# Designing an antibody against a DUF2922 protein

The target is a DUF2922 domain-containing protein from Carnobacteriaceae, or possibly one domain of it. Its site spans strands, helical surface and loops, mixing hydrophobic and charged side chains.

Target sequence: MSKKLEMQFITEEGKNRVIAVDQPKENLTASTVQTAMETIIAQDMFTMDGYKVFSSIKGARYVTRTVEDILEAE

Starting antibody Fv: VH: EVQLVQSGAEVKKPGESLKISCKGSGYTGGRLFIGWVRQMPGKGLEWMGIIDVSDSRKRYSPSFQGQVTISADKSITTAYLQWSSLKASDTAMYYCARIKIILTGWFYDLWGQGTLVTVSS VL: DIVMTQTPLSSPVTLGQPASISCRSSQSLLNKPGVYLLSWLQQRPGQPPRLLIYEASNRESGVPDRFSGSGAGTDFTLKISRVEAEDVGVYYCMQENKLPVTFGGGTKVEIK

Folding the sequences together gives this model.
Amino acid sequence: MSKKLEMQFITEEGKNRVIAVDQPKENLTASTVQTAMETIIAQDMFTMDGYKVFSSIKGARYVTRTVEDILEAE
Amino acid sequence: EVQLVQSGAEVKKPGESLKISCKGSGYTGGRLFIGWVRQMPGKGLEWMGIIDVSDSRKRYSPSFQGQVTISADKSITTAYLQWSSLKASDTAMYYCARIKIILTGWFYDLWGQGTLVTVSS
Amino acid sequence: DIVMTQTPLSSPVTLGQPASISCRSSQSLLNKPGVYLLSWLQQRPGQPPRLLIYEASNRESGVPDRFSGSGAGTDFTLKISRVEAEDVGVYYCMQENKLPVTFGGGTKVEIK
Repeated sequence: MSKKLEMQFITEEGKNRVIAVDQPKENLTASTVQTAMETIIAQDMFTMDGYKVFSSIKGARYVTRTVEDILEAE
Repeated sequence: EVQLVQSGAEVKKPGESLKISCKGSGYTGGRLFIGWVRQMPGKGLEWMGIIDVSDSRKRYSPSFQGQVTISADKSITTAYLQWSSLKASDTAMYYCARIKIILTGWFYDLWGQGTLVTVSS
Repeated sequence: DIVMTQTPLSSPVTLGQPASISCRSSQSLLNKPGVYLLSWLQQRPGQPPRLLIYEASNRESGVPDRFSGSGAGTDFTLKISRVEAEDVGVYYCMQENKLPVTFGGGTKVEIK
């Protein structure tokens, strides 16, 4: 079982881009995550070939994956 | 476990072309940003540029713009560094490194083993 | 370009004694969220660089706690509290705050 924070962006070309953070700090506020995402959007390093890789915020979410096996082969 | 595995050492003559690779293993698709770093014999480290493997968009250090080509093949999670005409001064160790992005910033957290390129006349 | 100046160039130390490496940048490495985008790398003989410290003071996973980073603004320090034989190598500071990414000239740590 793992928990990740997904920061969901839209590229300058309108495509989805996601940054997943492993072992995230729990109970992050929307304001804190929004500030982090805006900082990433502003960074010059992520302008490549004249395009911003991270142009706007789509959203952010915690994602937890669980697995329940119904059948296992021997 | 993600690893960056680089292609093997190369011995070349001036004027020859070369393409070396950096493959991300243990990573099942998604976002991979790869930077290239040169280390000339007995010297420090020099940043050459960065590529988004997902869409092959890249950014060069001004010192290397026009000197090399950075490219990628996302279907095999691989970045490339390429010369059309090698010079003796291109003799160096070449590293690839991954950028990890977290809430507060980014840093190069994972480094490949290096590819030694020797160019001699 | 941000110039990174590292001192000393060489640091011979006795096993079990501390080592301290200084890195100075030509301009502030402060990121907007209030952290410094400064990394410390270790390069053992014949090996690739390895990340030790990110954001000036955070140890990367798997790095022994004898390594610590500190500093602010333009002045940063890497400390090894008790040098072990496996710590021999060259240490680089590296800034990721502005392009192009730049490195310090390196500090060679040796056992004496």

All binding effects are estimated from computed structures, and none has been tested experimentally. H: and L: mark the antibody's heavy and light chains, and unprefixed residues belong to the target. Numbering is sequential along each chain. Each round edits the parent sequence, meaning the best design so far.

## Round 1

H:Gly30, in CDR-H1, has no stable target contact. Is H:p.Gly30Thr affinity-enhancing, affinity-reducing or neutral?

It is predicted to be neutral and is not kept. Threonine also finds no lasting partner, which probably explains the tie.

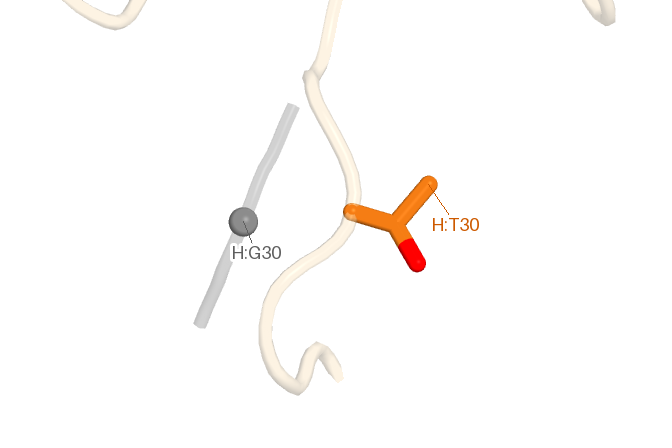
H:p.Gly30Thr is shown with the old side chain gray and the new one orange; target residues, blue in close-ups, are too distant to appear. Only one of the repeated predictions is pictured each time, with dashes for its possible hydrogen bonds; the text follows the consensus of the predictions, so the two can differ.

## Round 2

H:Phe33, in CDR-H1, rests against Met48, Val53 and Phe54. What does H:p.Phe33Arg do to target engagement?

Much weaker engagement is predicted, and the edit is dropped. No reliable pose emerges, plausibly because a charged group suits this hydrophobic patch poorly.

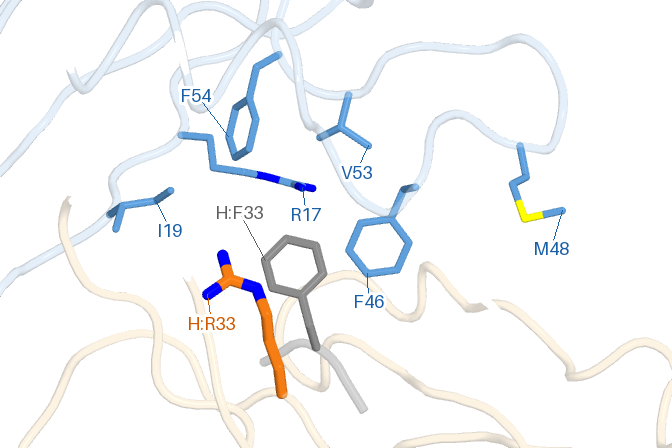
H:p.Phe33Arg appears with Arg17, Ile19, Phe46, Met48, Val53 and Phe54.

## Round 3

H:p.Phe33Ser removes the same ring, while H:p.Asp55Glu lengthens a CDR-H2 residue salt-bridged to Arg17. Would you expect the variant to keep, gain or lose binding?

It is expected to lose binding and is set aside. Its placement is uncertain. Small, polar serine may leave the hydrophobic patch uncovered, though either edit could contribute.

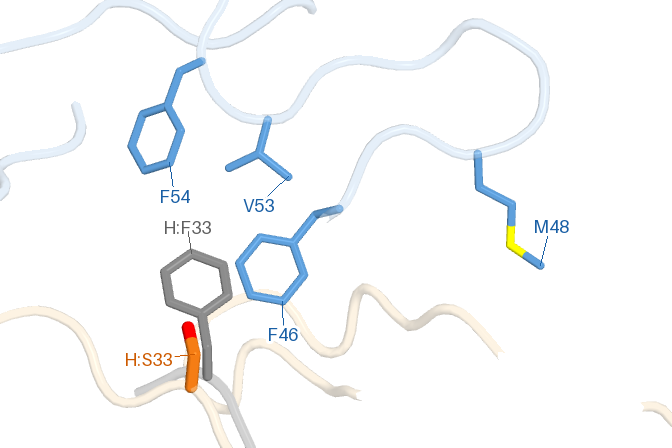
H:p.Phe33Ser appears with Phe46, Met48, Val53 and Phe54.

## Round 4

H:Arg59, in CDR-H2, forms a salt bridge with Asp44 and hydrogen bonds to the backbones of Asp44 and Thr47. How would you classify the effect of H:p.Arg59Asn on affinity?

The modeled effect is neutral, so the parent sequence stays. Asparagine retains only the Thr47 bond. Among other shifts, L:Asn97 gains a backbone hydrogen bond to Gln43, which may help compensate.

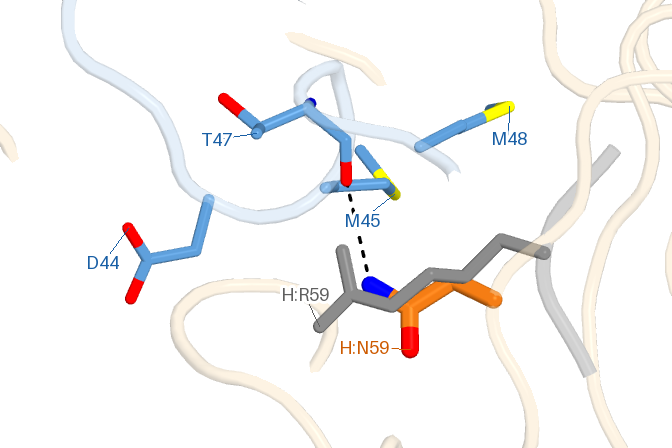
H:p.Arg59Asn appears with Asp44, Met45, Thr47 and Met48.

## Round 5

H:Asp52, in CDR-H2, grazes Arg17, Met48 and Val53. What follows for engagement from H:p.Asp52Arg?

Engagement is predicted to be far weaker, and aspartate stays. The pose is unresolved, but a long, positive side chain could crowd the interface and repel Arg17.

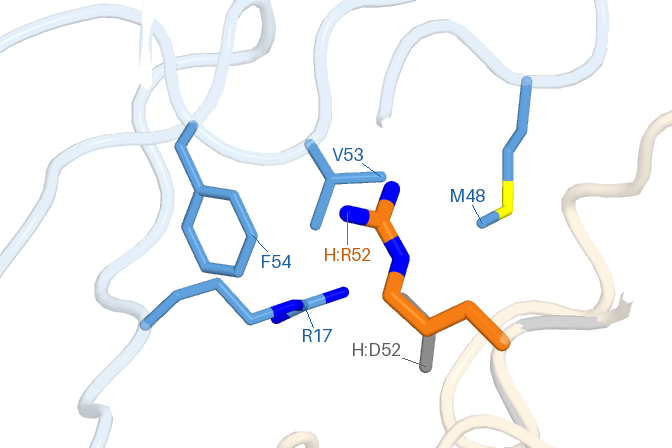
H:p.Asp52Arg is overlaid on the parent's pose with Arg17, Met48, Val53 and Phe54.

## Round 6

H:Arg57, in CDR-H2, forms a salt bridge with Glu13 and lies against Met48, Asp49 and Tyr51. L:Asn31, in CDR-L1, brushes Thr39 and Gln43. Should H:p.Arg57Thr with L:p.Asn31Arg keep, gain or lose binding?

A loss is expected, and neither edit is kept. The model cannot place the antibody confidently. Threonine presumably gives up the salt bridge, but the light-chain edit may also matter.

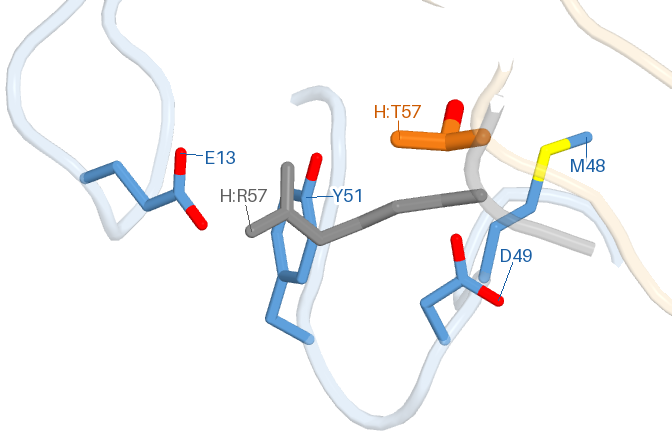
H:p.Arg57Thr appears with Glu13, Met48, Asp49 and Tyr51.

## Round 7

In CDR-H2, H:Ile51 just reaches Met48, and H:Arg59 bonds to Asp44 and Thr47. Is H:p.Ile51His with H:p.Arg59Leu affinity-enhancing, affinity-reducing or neutral?

The pair is predicted to be neutral and is not adopted. Histidine makes no stable contact, and leucine only skims the target loop. H:Asp55 also loses its Arg17 salt bridge and sits near like-charged Glu13. Neither lost bridge seems essential here, although new packing on Met48 and Asp44 may compensate.

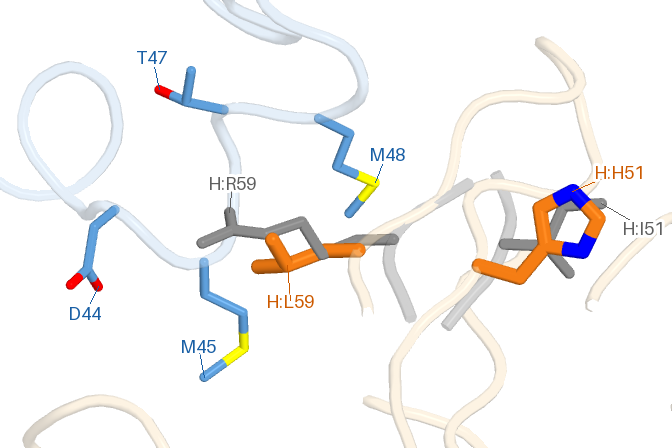
H:p.Arg59Leu and H:p.Ile51His appear with Asp44, Met45, Thr47 and Met48.

## Round 8

H:Asp55 pairs with Arg17, while H:Trp106, in CDR-H3, presses against Gln43, Met45 and Phe46. How do H:p.Asp55Asn and H:p.Trp106Met together affect engagement?

Much weaker engagement is predicted, so both are dropped. There is no dependable pose. Flexible methionine may be a poor substitute for the broad ring, but that cannot be separated from the lost charge.

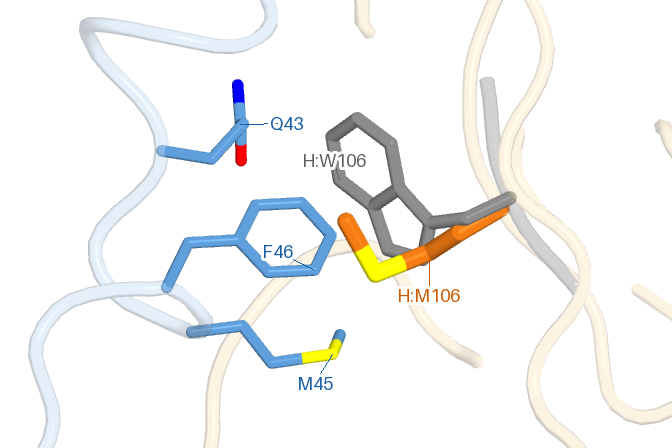
H:p.Trp106Met is overlaid on the parent's pose with Gln43, Met45 and Phe46.

## Round 9

H:Phe33 and H:Arg57 both contact Met48, and the arginine also pairs with Glu13. Is binding kept, gained or lost with H:p.Phe33Val and H:p.Arg57Ile?

Predicted binding falls, and the parent sequence stands. The new contacts are uncertain. Both replacements are hydrophobic, yet they may lack the ring's area and the arginine's reach and charge.

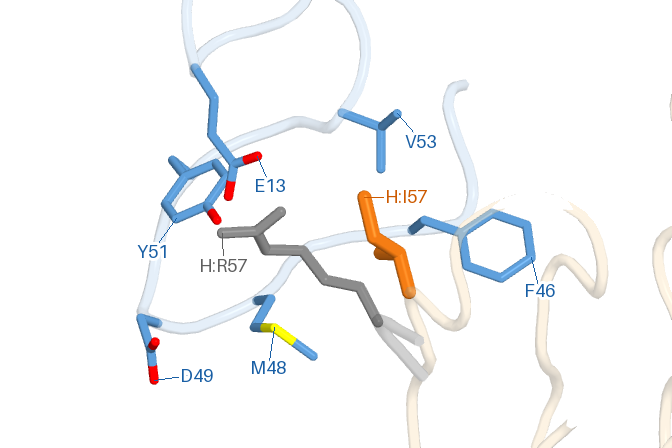
H:p.Arg57Ile appears with Glu13, Phe46, Met48, Asp49, Tyr51 and Val53.

## Round 10

H:Ile102, in CDR-H3, lightly contacts Val21. Does H:p.Ile102Tyr enhance affinity, reduce it or leave it alone?

Computed affinity is about the same, and isoleucine stays. Tyrosine makes only glancing contact with Met7, Val21 and Ile40, while H:Ile50 loses Met45 and H:Leu103 loses Met7. The extra bulk apparently adds no firm packing.

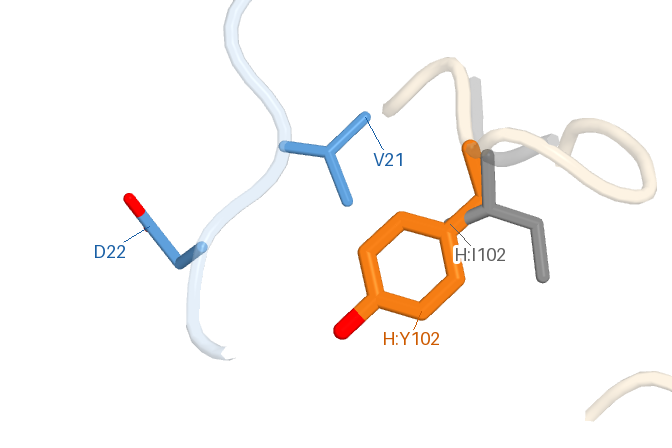
H:p.Ile102Tyr appears with Val21 and Asp22.

## Round 11

H:Phe33 covers the hydrophobic patch, and H:Lys58, in CDR-H2, hydrogen-bonds through its backbone to Asp49. What would H:p.Phe33Gly with H:p.Lys58Arg mean for engagement?

Far weaker engagement is expected, and the pair is discarded. No trustworthy pose is found. Glycine removes the whole side chain and loosens the loop, making it the likelier cause, though this remains an inference.

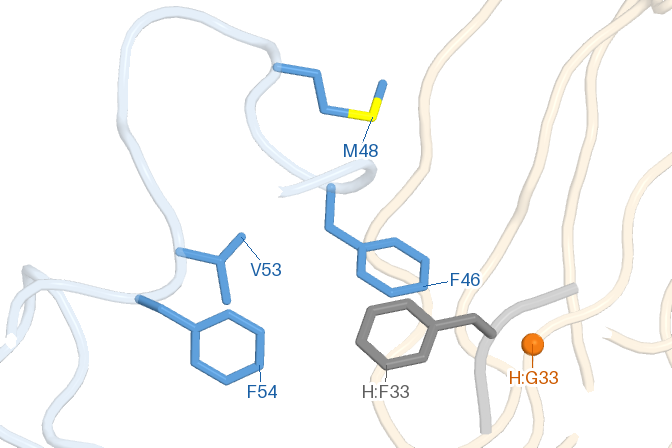
H:p.Phe33Gly appears with Phe46, Met48, Val53 and Phe54.

## Round 12

H:Arg31, in CDR-H1, lies against the target's Arg17. Would you expect H:p.Arg31Ala to keep, gain or lose binding?

A large gain is predicted, and this variant becomes the parent sequence. H:Ala31 forms a backbone-to-backbone hydrogen bond with Val18. Removing repulsion between the two arginines probably lets the loop settle against the target strand. Elsewhere, L:Lys32 picks up Thr39 and H:Ile50 loses Met45.

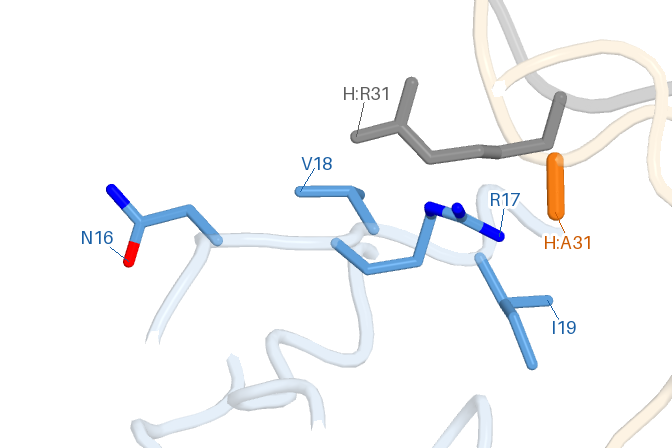
H:p.Arg31Ala appears with Asn16, Arg17, Val18 and Ile19.

## Round 13

H:Arg57 still pairs with Glu13 and contacts Met48, Asp49 and Tyr51. Is H:p.Arg57Ile alone affinity-enhancing, affinity-reducing or neutral?

It is predicted to be strongly affinity-reducing and is dropped. Isoleucine touches Met48, Asp49 and Val53 but loses Glu13 and Tyr51, suggesting that hydrophobic packing cannot replace arginine's charge and length.

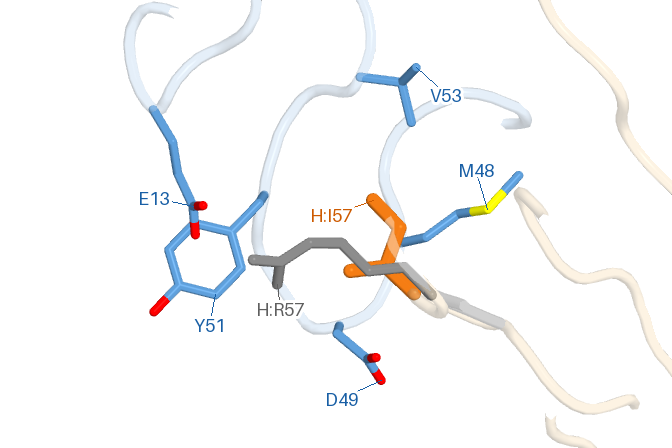
H:p.Arg57Ile appears with Glu13, Met48, Asp49, Tyr51 and Val53.

## Round 14

In this parent sequence, H:Asp52 forms a salt bridge with Arg17, as H:Arg57 does with Glu13. How does engagement respond to H:p.Asp52Phe with H:p.Arg57Asp?

Modeled engagement is much weaker, and neither edit is kept. H:Phe52 leans on Arg17 and Val53, while H:Asp57 pairs with Arg17 and touches Met48. The new bridge apparently cannot make up for losing both original ones and the hydrogen bonds between H:Lys58 and Asp49.

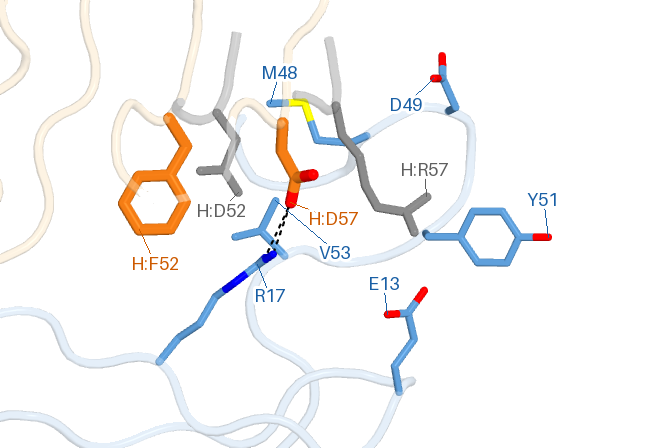
H:p.Arg57Asp and H:p.Asp52Phe appear with Glu13, Arg17, Met48, Asp49, Tyr51 and Val53.

## Round 15

H:Gly30 now brushes Val18, and H:Ser54, in CDR-H2, grazes Arg17. Should H:p.Gly30Thr with H:p.Ser54Glu keep, gain or lose binding?

A gain is expected, and both edits join the parent sequence. H:Thr30 sits against Ala20 and hydrogen-bonds to its backbone. H:Glu54 lies against Arg17, where its charge may help, although no salt bridge is modeled. L:Lys32 loses Thr39.

Threonine makes no difference in round 1, so H:Ala31 may be what brings it within reach. Neither edit is tested alone on this parent, so neither gets sole credit.

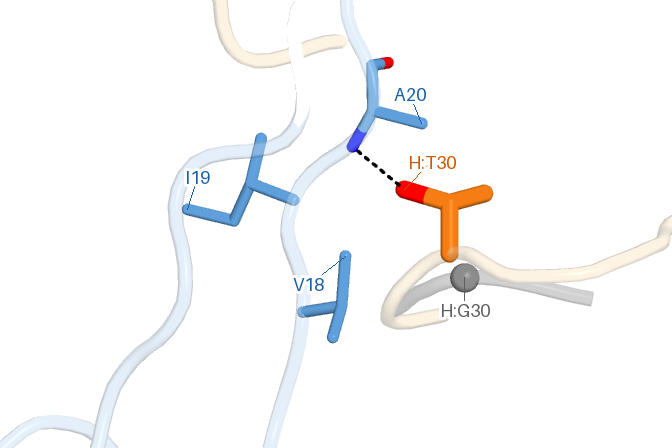
H:p.Gly30Thr appears with Val18, Ile19 and Ala20.

## Round 16

H:Arg57 retains its contacts with Glu13, Met48, Asp49 and Tyr51. What is the consequence of H:p.Arg57Ser for engagement?

Weaker engagement is predicted, so arginine stays. Serine keeps only Met48. The antibody shifts, gaining contacts with Met45 and Phe46 but losing the CDR-H1 hydrogen bonds to Val18 and Ala20. Arginine may therefore help orient the whole binder.

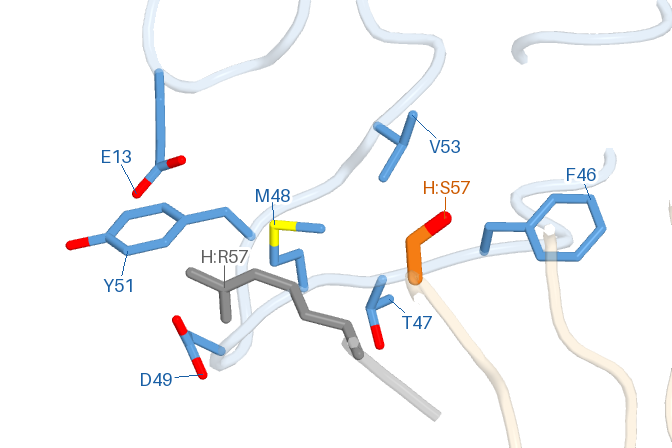
H:p.Arg57Ser appears with Glu13, Phe46, Thr47, Met48, Asp49, Tyr51 and Val53.

## Round 17

H:Phe33 now contacts Phe46, Met48, Val53 and Phe54, and the H:Lys58 backbone bonds to Asp49. How would you classify the affinity effect of H:p.Phe33Ser with H:p.Lys58Thr?

The pair is predicted to reduce affinity sharply and is discarded. Its pose is uncertain. Lost aromatic packing would fit every variant at heavy position 33, though threonine could also disturb CDR-H2.

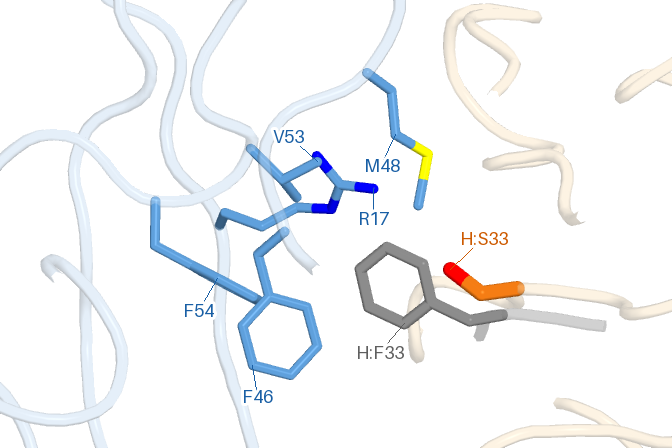
H:p.Phe33Ser appears with Arg17, Phe46, Met48, Val53 and Phe54.

## What the target wants from a binder

The best design of the series carries H:p.Gly30Thr, H:p.Arg31Ala and H:p.Ser54Glu. Its predicted binding is far better than the starting design's, with moderate confidence in the modeled interface.

Final sequence: VH: EVQLVQSGAEVKKPGESLKISCKGSGYTGTALFIGWVRQMPGKGLEWMGIIDVEDSRKRYSPSFQGQVTISADKSITTAYLQWSSLKASDTAMYYCARIKIILTGWFYDLWGQGTLVTVSS VL: DIVMTQTPLSSPVTLGQPASISCRSSQSLLNKPGVYLLSWLQQRPGQPPRLLIYEASNRESGVPDRFSGSGAGTDFTLKISRVEAEDVGVYYCMQENKLPVTFGGGTKVEIK

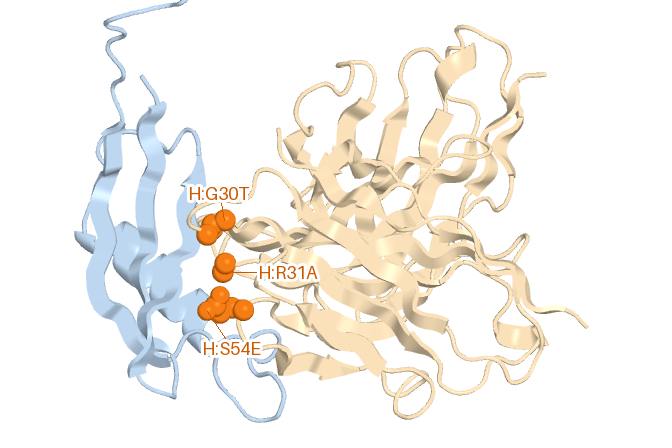
The final complex shows the target in pale blue and the antibody in pale orange, with side chains that differ from the start as orange spheres.

The predictions favor a hydrophobic center with an aromatic ring at H:Phe33, covering Phe46, Met48, Val53 and Phe54. CDR-H3 extends this packing through H:Ile99 and H:Trp106 around Met45, H:Ile101 against Ile19 and Ile40, and H:Leu103 against Leu5, Met7, Leu28 and Ala36, although none of these CDR-H3 residues is tested alone.

Around that center, they favor long, positive H:Arg57 reaching Glu13, and acidic side chains near Arg17 at H:Asp52 and possibly H:Glu54 and H:Asp55. Small H:Ala31 and hydroxyl-bearing H:Thr30 bond to the target strand, while the H:Lys58 backbone holds Asp49. Heavy positions 51, 59 and 102 tolerate the replacements tried.

The predictions argue against placing positive charge beside Arg17, removing the ring of H:Phe33, or trading H:Arg57 for a shorter neutral or acidic residue.